# Reading a minibinder interface, one variant at a time

Our target was an antibiotic biosynthesis monooxygenase domain protein from Deinococcus.

Target sequence: MSPINLFATLTPAPGQADALRAGLLVIAPYSRQENGCERYELLESGGDDTLRFHVIERFTDEAALQAHGDSDHFRAFSARFGEWLVGPPEVIQARDLPA

Starting minibinder sequence: ELEEEMEELIERAARVLSRYSLPAAKEALKLFVRIIRKLLSEEAFEEAERIIEEAESPEEAARATLRFLKEHVRLDDLVNHVSWALKERDENQ

Predicted structure:
Amino acid sequence: MSPINLFATLTPAPGQADALRAGLLVIAPYSRQENGCERYELLESGGDDTLRFHVIERFTDEAALQAHGDSDHFRAFSARFGEWLVGPPEVIQARDLPA
Amino acid sequence: ELEEEMEELIERAARVLSRYSLPAAKEALKLFVRIIRKLLSEEAFEEAERIIEEAESPEEAARATLRFLKEHVRLDDLVNHVSWALKERDENQ
Repeated sequence: MSPINLFATLTPAPGQADALRAGLLVIAPYSRQENGCERYELLESGGDDTLRFHVIERFTDEAALQAHGDSDHFRAFSARFGEWLVGPPEVIQARDLPA
Repeated sequence: ELEEEMEELIERAARVLSRYSLPAAKEALKLFVRIIRKLLSEEAFEEAERIIEEAESPEEAARATLRFLKEHVRLDDLVNHVSWALKERDENQ
């Protein structure tokens, strides 16, 4: 089994920070209930013009990640990216670091 | 029992959303309605969004929307979805 870790950063468009924050809070419970979603943590950094939102995610395998991307909740959320974000989410995909 | 649970969920949703600005509460409710869109007729979906947009407080938005949805979605489905959406708040009660 090859877990997938994601570190996503979302930069709100001017005037959209509250909407993006509310959207993330709605989607997080749905994401956490996905069979293969092992981690879905919301964080924010900075403030005002430097405000950024981050999602730390872990999925059991590629099929679980694909199911997340195909989910009704993710599709509803991602449909708002053009309005809510200054650009595409910045995503880093990482594998576990063996102990 | 299910009816009672739904009324409790409606009031909990109103309390949770009261912590947000009105625009943010509206966006959260619009996203919720879109997540459950397959459970709604096109007419019910459009009316739910109109109800949300016309609300004048986060509490009104929550109550009016969820009471409308109660008449248009199977009660067990709605209870399940609202319970999921509020799950993080249960740990903070």

Every structure and binding outcome you will hear about was computed rather than measured.

## Along the binder's second and fifth helices

Let's talk about I35Q, in the binder's second helix. The starting design had no reliable placement on the target, so I35 had no contacts we could trust. The substitution was predicted to hurt binding. The variant could not be placed reliably either, leaving no contacts to explain the result, and the start remained the incumbent, the design to beat.

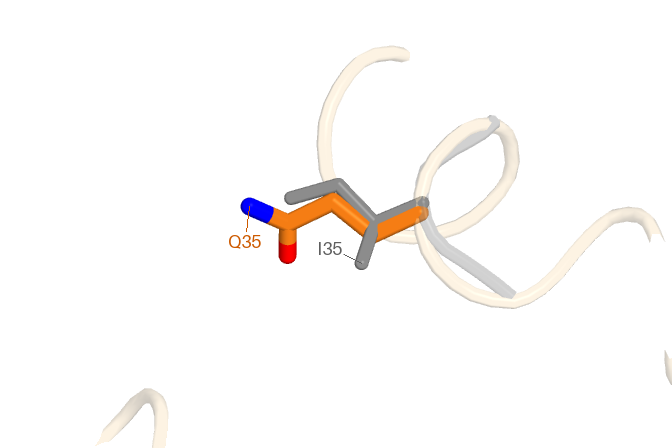
I35Q with the old binder laid onto the new pose, the old side chain gray and the new one orange; target residues, blue in other close-ups, are too distant to be drawn. Dashes in these pictures mark polar contacts in a single prediction; the discussion ignores those that don't recur across predictions.

L31S+H81V changed the second and fifth helices together, again at residues with no established partners. The effect of the pair on predicted binding was detrimental. The pose stayed uncertain, and neither substitution could be singled out for blame.

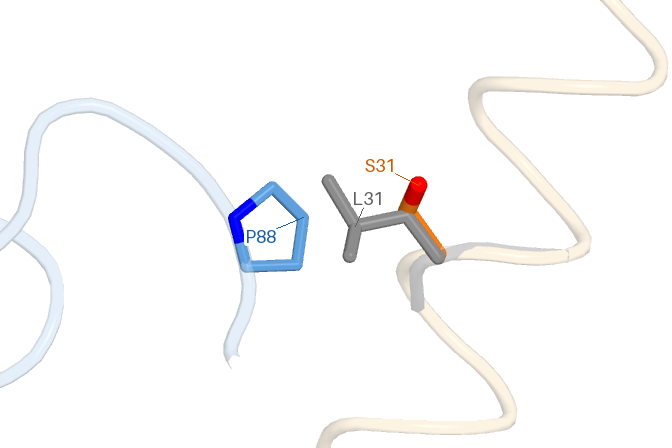
L31S near target P88, with the old binder laid onto the new pose.

L31Y swapped that same leucine, its partners still unknown, for a larger aromatic residue. With L31Y on the binder, computed binding was down against the incumbent. Once more there was no dependable pose from which to read a reason.

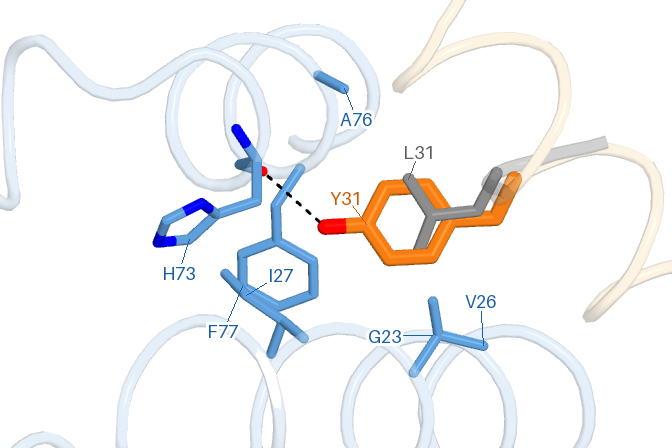
L31Y among target G23, V26, I27, H73, A76 and F77.

P23H replaced a proline near the beginning of the second helix, also without assigned contacts. The change seemed to help predicted binding. The binder now settled into a credible pose, with H23 hydrogen-bonded to target Q16. Histidine offers polar ring atoms that proline lacks, which may have helped locate this end of the helix, although removing proline's backbone constraint could also have mattered. This variant became the incumbent.

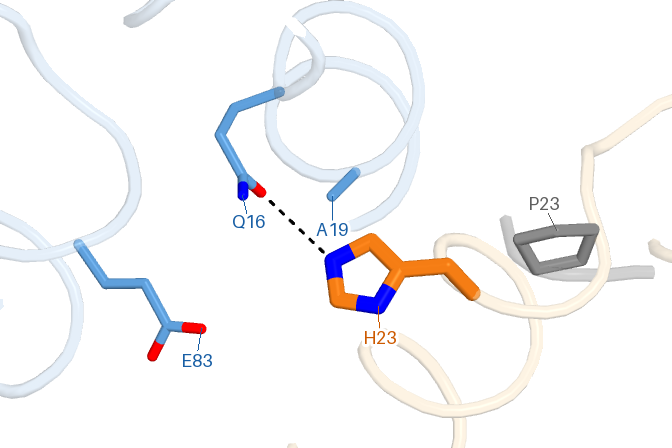
P23H beside target Q16, A19 and E83.

## Around target Y30 and Q16

Let's talk about H81L. In the fifth helix, binder H81 lay against target Y30 and hydrogen-bonded to it. Leucine was predicted to hurt binding badly. The complex lost its well-defined pose, so we had no new contacts to inspect. A plausible reading was that a flat ring suited the tyrosine in a way that a branched aliphatic side chain did not.

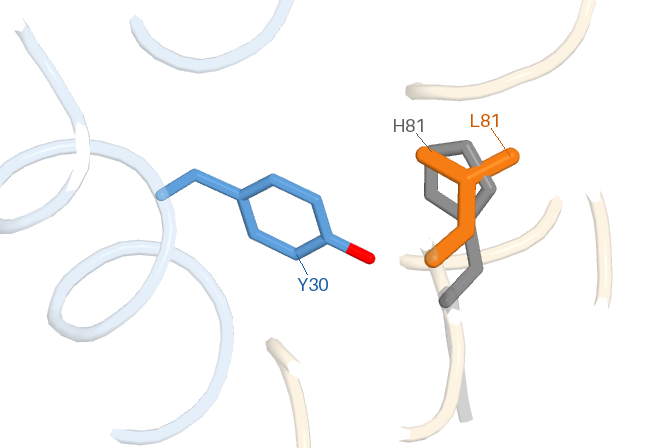
H81L next to target Y30.

H23I replaced the binder histidine that hydrogen-bonded to target Q16. Its effect on modelled binding was detrimental. I23 found no lasting partner, and nearby contacts went too: binder A24 with target A19, and binder E27 with target W84. Isoleucine apparently seated this end of the helix less well, and H23 stayed.

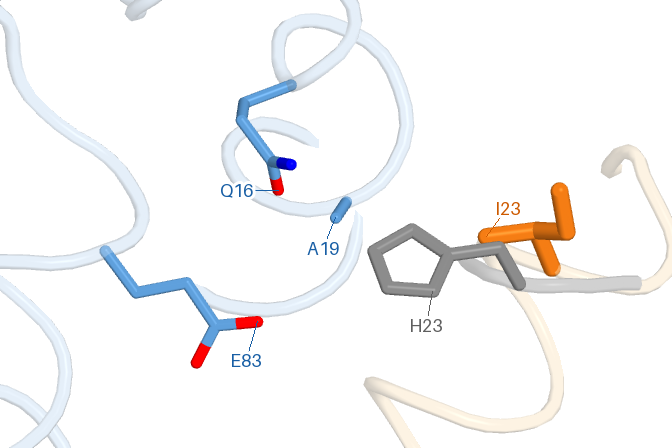
H23I beside target Q16, A19 and E83.

The binder had a W84 of its own, which rested on target P29 and Q33 and hydrogen-bonded to Q33. With W84I on the binder, predicted binding was sharply up against the incumbent. I84 gave up the hydrogen bond but packed against target P29, Y30 and Q33, while binder A24 lost touch with target A19. A compact hydrophobic side chain probably fitted this patch better than the bulky indole. The incumbent now carried P23H+W84I.

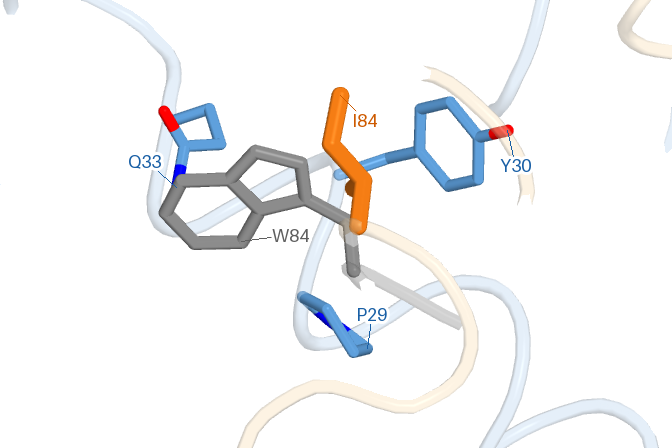
Binder W84I against target P29, Y30 and Q33.

I35W+A85I enlarged a residue on each helix. Binder I35 sat against target Y30 and H73, while A85 only grazed target L25, P29 and Y30. The change seemed to hurt predicted binding severely. The binder adopted a different pose, with W35 against target F81, V86, G87 and P88 and hydrogen-bonded to the backbone of target L85; binder I85 also met P88. Perhaps the original site had no room for the added bulk, though either substitution could have been responsible.

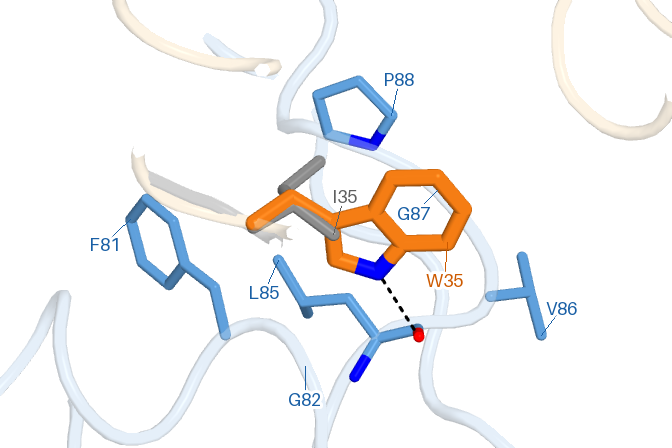
I35W with target F81, G82, L85, V86, G87 and P88, the old binder laid onto the new pose.

## The fifth helix, facing target P29 to Q33

Let's talk about H81W. Binder H81 leaned on target Y30, with both a side-chain and a backbone hydrogen bond. Tryptophan was predicted to leave binding about where it was. W81 kept the packing and the backbone bond, binder A85 gained contact with Y30, and binder H23 lost its bond to target Q16. Set beside the leucine result, this suggested that an aromatic ring mattered more here than histidine's side-chain hydrogen bond. The incumbent kept H81.

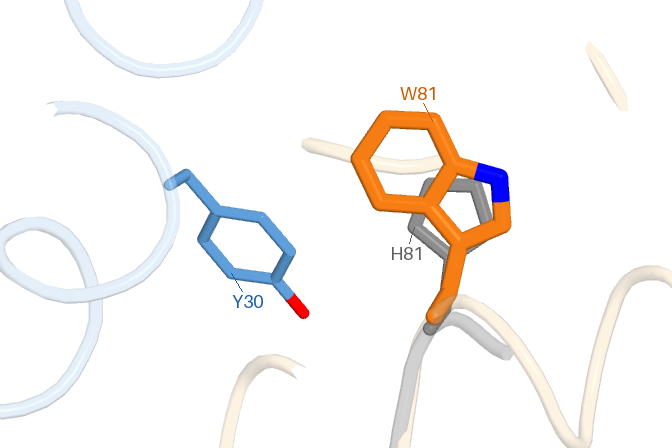
H81W next to target Y30.

I84V trimmed a carbon from the binder residue lying on target P29, Y30 and Q33. Its effect on computed binding was neutral. Valine reached the same partners, so the extra carbon appeared dispensable. A tie did not displace the incumbent, and I84 remained.

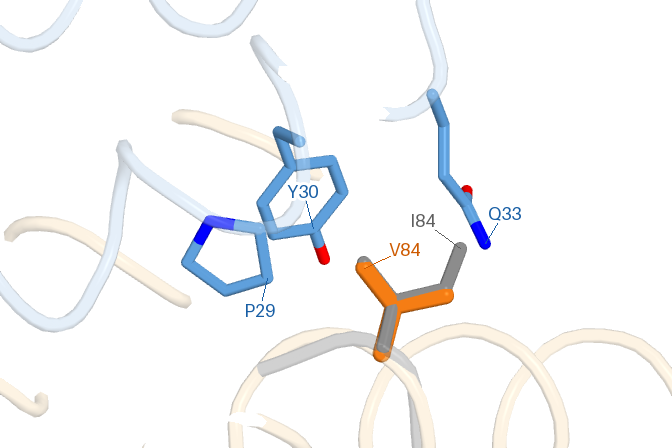
I84V against target P29, Y30 and Q33.

One turn farther along, binder E88 formed a salt bridge with target R32. With E88F on the binder, predicted binding was flat against the incumbent. Phenylalanine spread across target L25, P29, R32 and L42. The new packing may have roughly repaid the lost charge pairing, and the substitution was not carried forward.

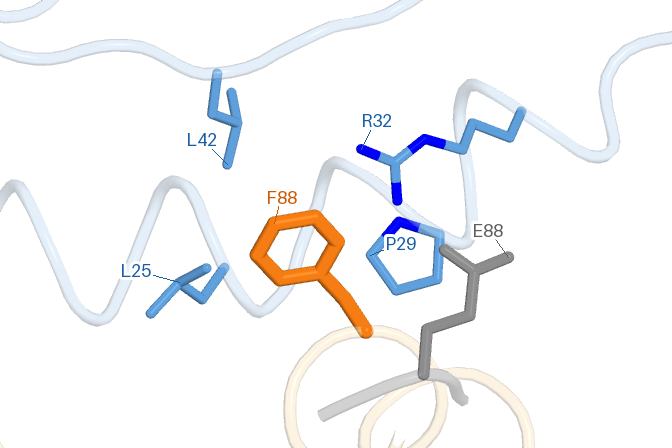
E88F among target L25, P29, R32 and L42.

## The face of the second helix

F32M+I35E altered binder F32, which only brushed target Y30, and I35, which nestled against target Y30 and H73. The change seemed to hurt modelled binding a great deal, and no trustworthy pose remained. Putting a charge where a hydrophobic side chain had packed was a likely cause, since a carboxylate is costly to pull out of water. Still, a contribution from F32M could not be excluded.

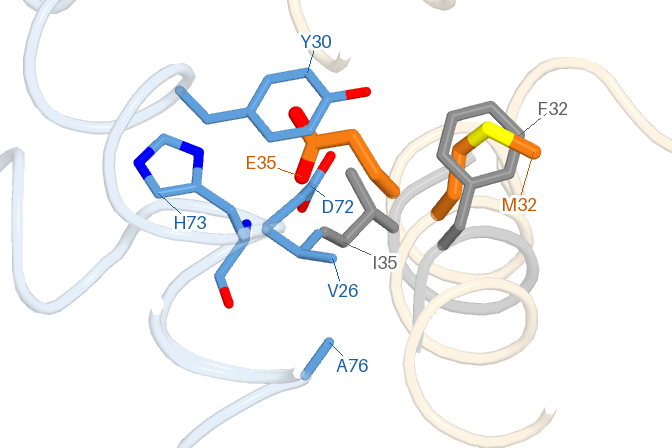
F32M+I35E with target V26, Y30, D72, H73 and A76.

Let's talk about L31V. Binder L31 lay among target G23, V26, A76 and F77. Shortening it made no appreciable difference to predicted binding. V31 touched target V26 and W84, and binder A28 picked up target A22. The surface seemed able to accommodate a smaller hydrophobic residue by redistributing contacts. The incumbent retained L31.

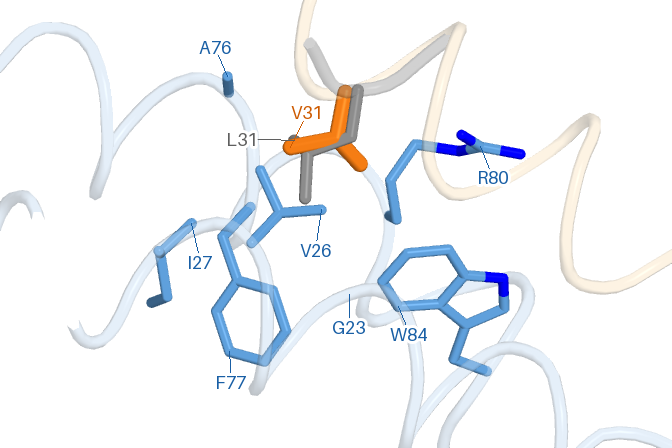
L31V among target G23, V26, I27, A76, F77, R80 and W84.

E27L replaced a binder glutamate in mixed surroundings: it touched target A19 and formed a salt bridge with target R80, but also sat near the like charge of target E83. The effect on computed binding was strongly detrimental. The binder could no longer be positioned with confidence. The attraction to R80 had presumably outweighed any repulsion from E83, and leucine could not stand in for it.

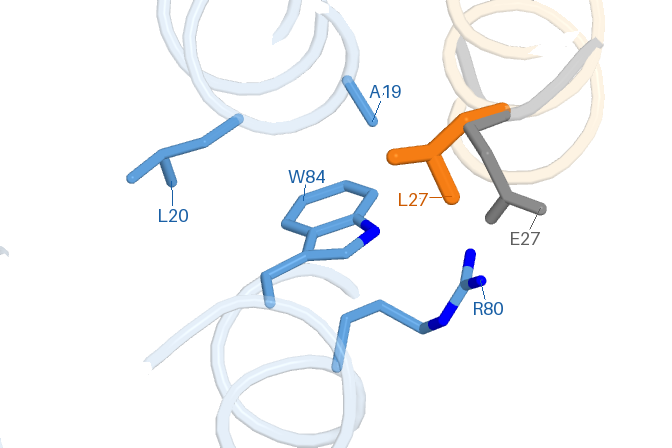
E27L with target A19, L20, R80 and W84, the variant laid onto the earlier design's pose.

## Along the target helix from D18 to Q33

Binder S21, in a loop, made only glancing contact with target D18, while I84 covered target P29, Y30 and Q33. With S21A+I84S on the binder, predicted binding was far down against the incumbent. A21 had no consistent partner, and S84 traded the packing for side-chain and backbone hydrogen bonds to Q33. Binder A85 and K87 gained contact with target Y30 and Q33, respectively. But binder H81 stopped packing against Y30, binder R89 left target L25, and binder H23 lost its bond to target Q16. Losing the hydrophobic side chain at 84 was the likelier cause, though the pair did not isolate it.

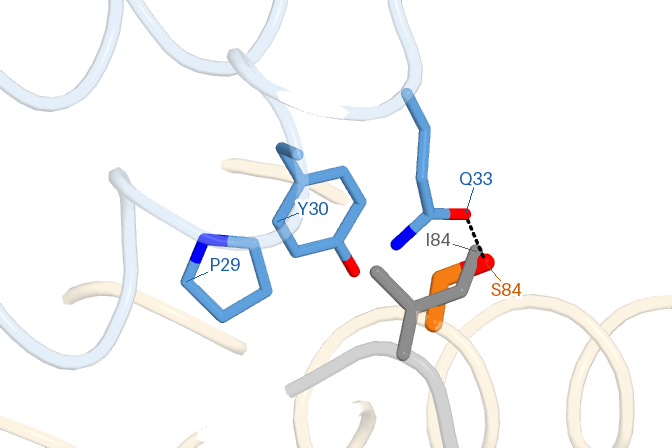
I84S beside target P29, Y30 and Q33.

R34A+R89M replaced two binder arginines: R34 just skimmed target A76, and R89 rested on target L25. The change seemed to help predicted binding greatly. A34 still hardly met A76, whereas M89 lay across target A22, L25 and V26. Elsewhere, binder H23 now packed against target Q16, binder A24 regained target A19, and binder E27 hydrogen-bonded to target W84. Flexible, uncharged methionine plausibly suited its nonpolar patch better than arginine, but the credit belonged to the pair. Both substitutions joined the incumbent.

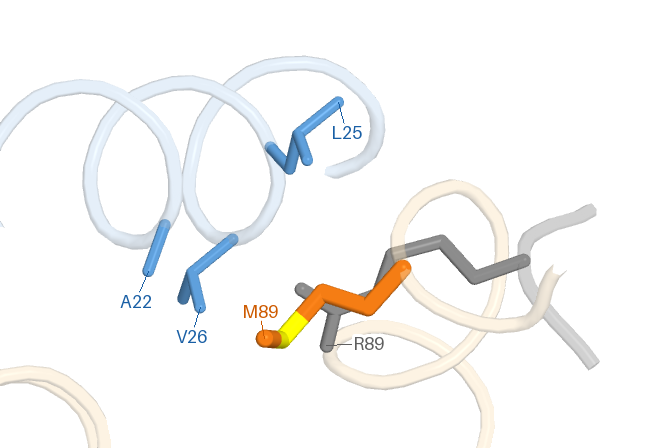
R89M against target A22, L25 and V26, with the old binder laid onto the new pose.

Let's talk about E88W. In this incumbent, binder E88 touched target L25 and P29 as well as pairing with target R32. Tryptophan was predicted to leave binding essentially unchanged. It covered target L25, A28, P29, R32 and L42, at the cost of the salt bridge. As with phenylalanine, broader packing looked like an even trade, so E88 stayed.

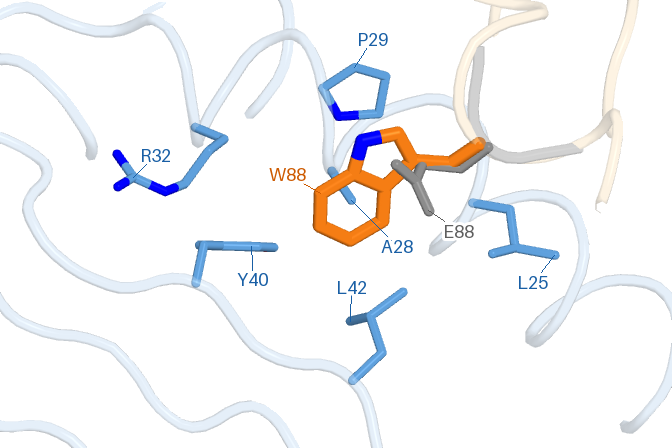
E88W among target L25, A28, P29, R32, Y40 and L42.

I84L moved the branch point of the binder side chain resting on target P29, Y30 and Q33. Its effect on modelled binding was neutral. Leucine kept the same partners, as valine had, suggesting that modest size and hydrophobicity counted for more than exact shape. The incumbent kept I84.

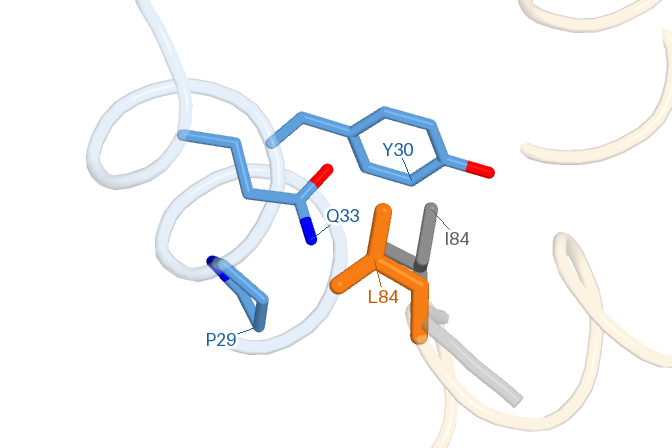
I84L against target P29, Y30 and Q33.

## The interface as a whole

The best design overall carried P23H+R34A+W84I+R89M. It had a confidently modelled interface, and its predicted binding was far better than that of the start.

Its sequence was: ELEEEMEELIERAARVLSRYSLHAAKEALKLFVAIIRKLLSEEAFEEAERIIEEAESPEEAARATLRFLKEHVRLDDLVNHVSIALKEMDENQ

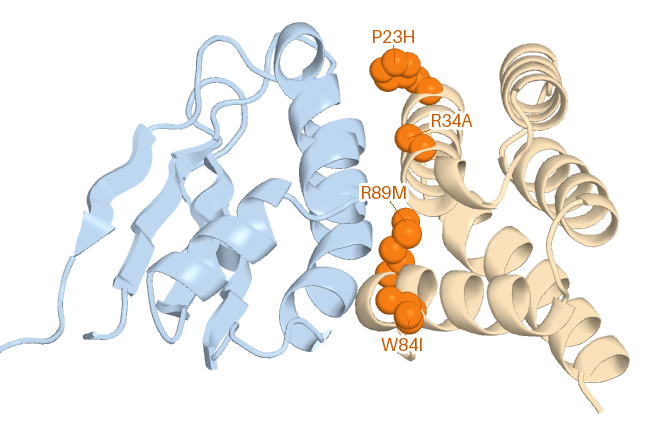
The final complex, with the target pale blue, the binder pale orange and side chains that differ from the start shown as orange spheres.

So what did this target want? The predictions favored a hydrophobic center supplied by two binder helices. On the second, L31 met target G23, V26, A76 and F77, with valine an acceptable alternative, and I35 met target Y30 and H73. On the fifth, they favored an aromatic ring at 81 against target Y30, and isoleucine, valine or leucine at 84 against target P29, Y30 and Q33. Methionine at 89, over target A22, L25 and V26, was favored in company with alanine at 34.

Around that center, the predictions favored polar partners: binder H23 for target Q16, and especially binder E27 for target R80 and W84. Position 88 was more permissive, accepting either a glutamate paired with target R32 or a large aromatic residue. Binder K38 also paired with target D72, although no variant tested it.

The choices to avoid, by these predictions, were aliphatic replacements for binder H23, E27 or H81, and tryptophan at 84. Serine at 84, bulk or charge at 35, and bulk at 85 also looked unfavorable, with the caution that each came alongside another substitution.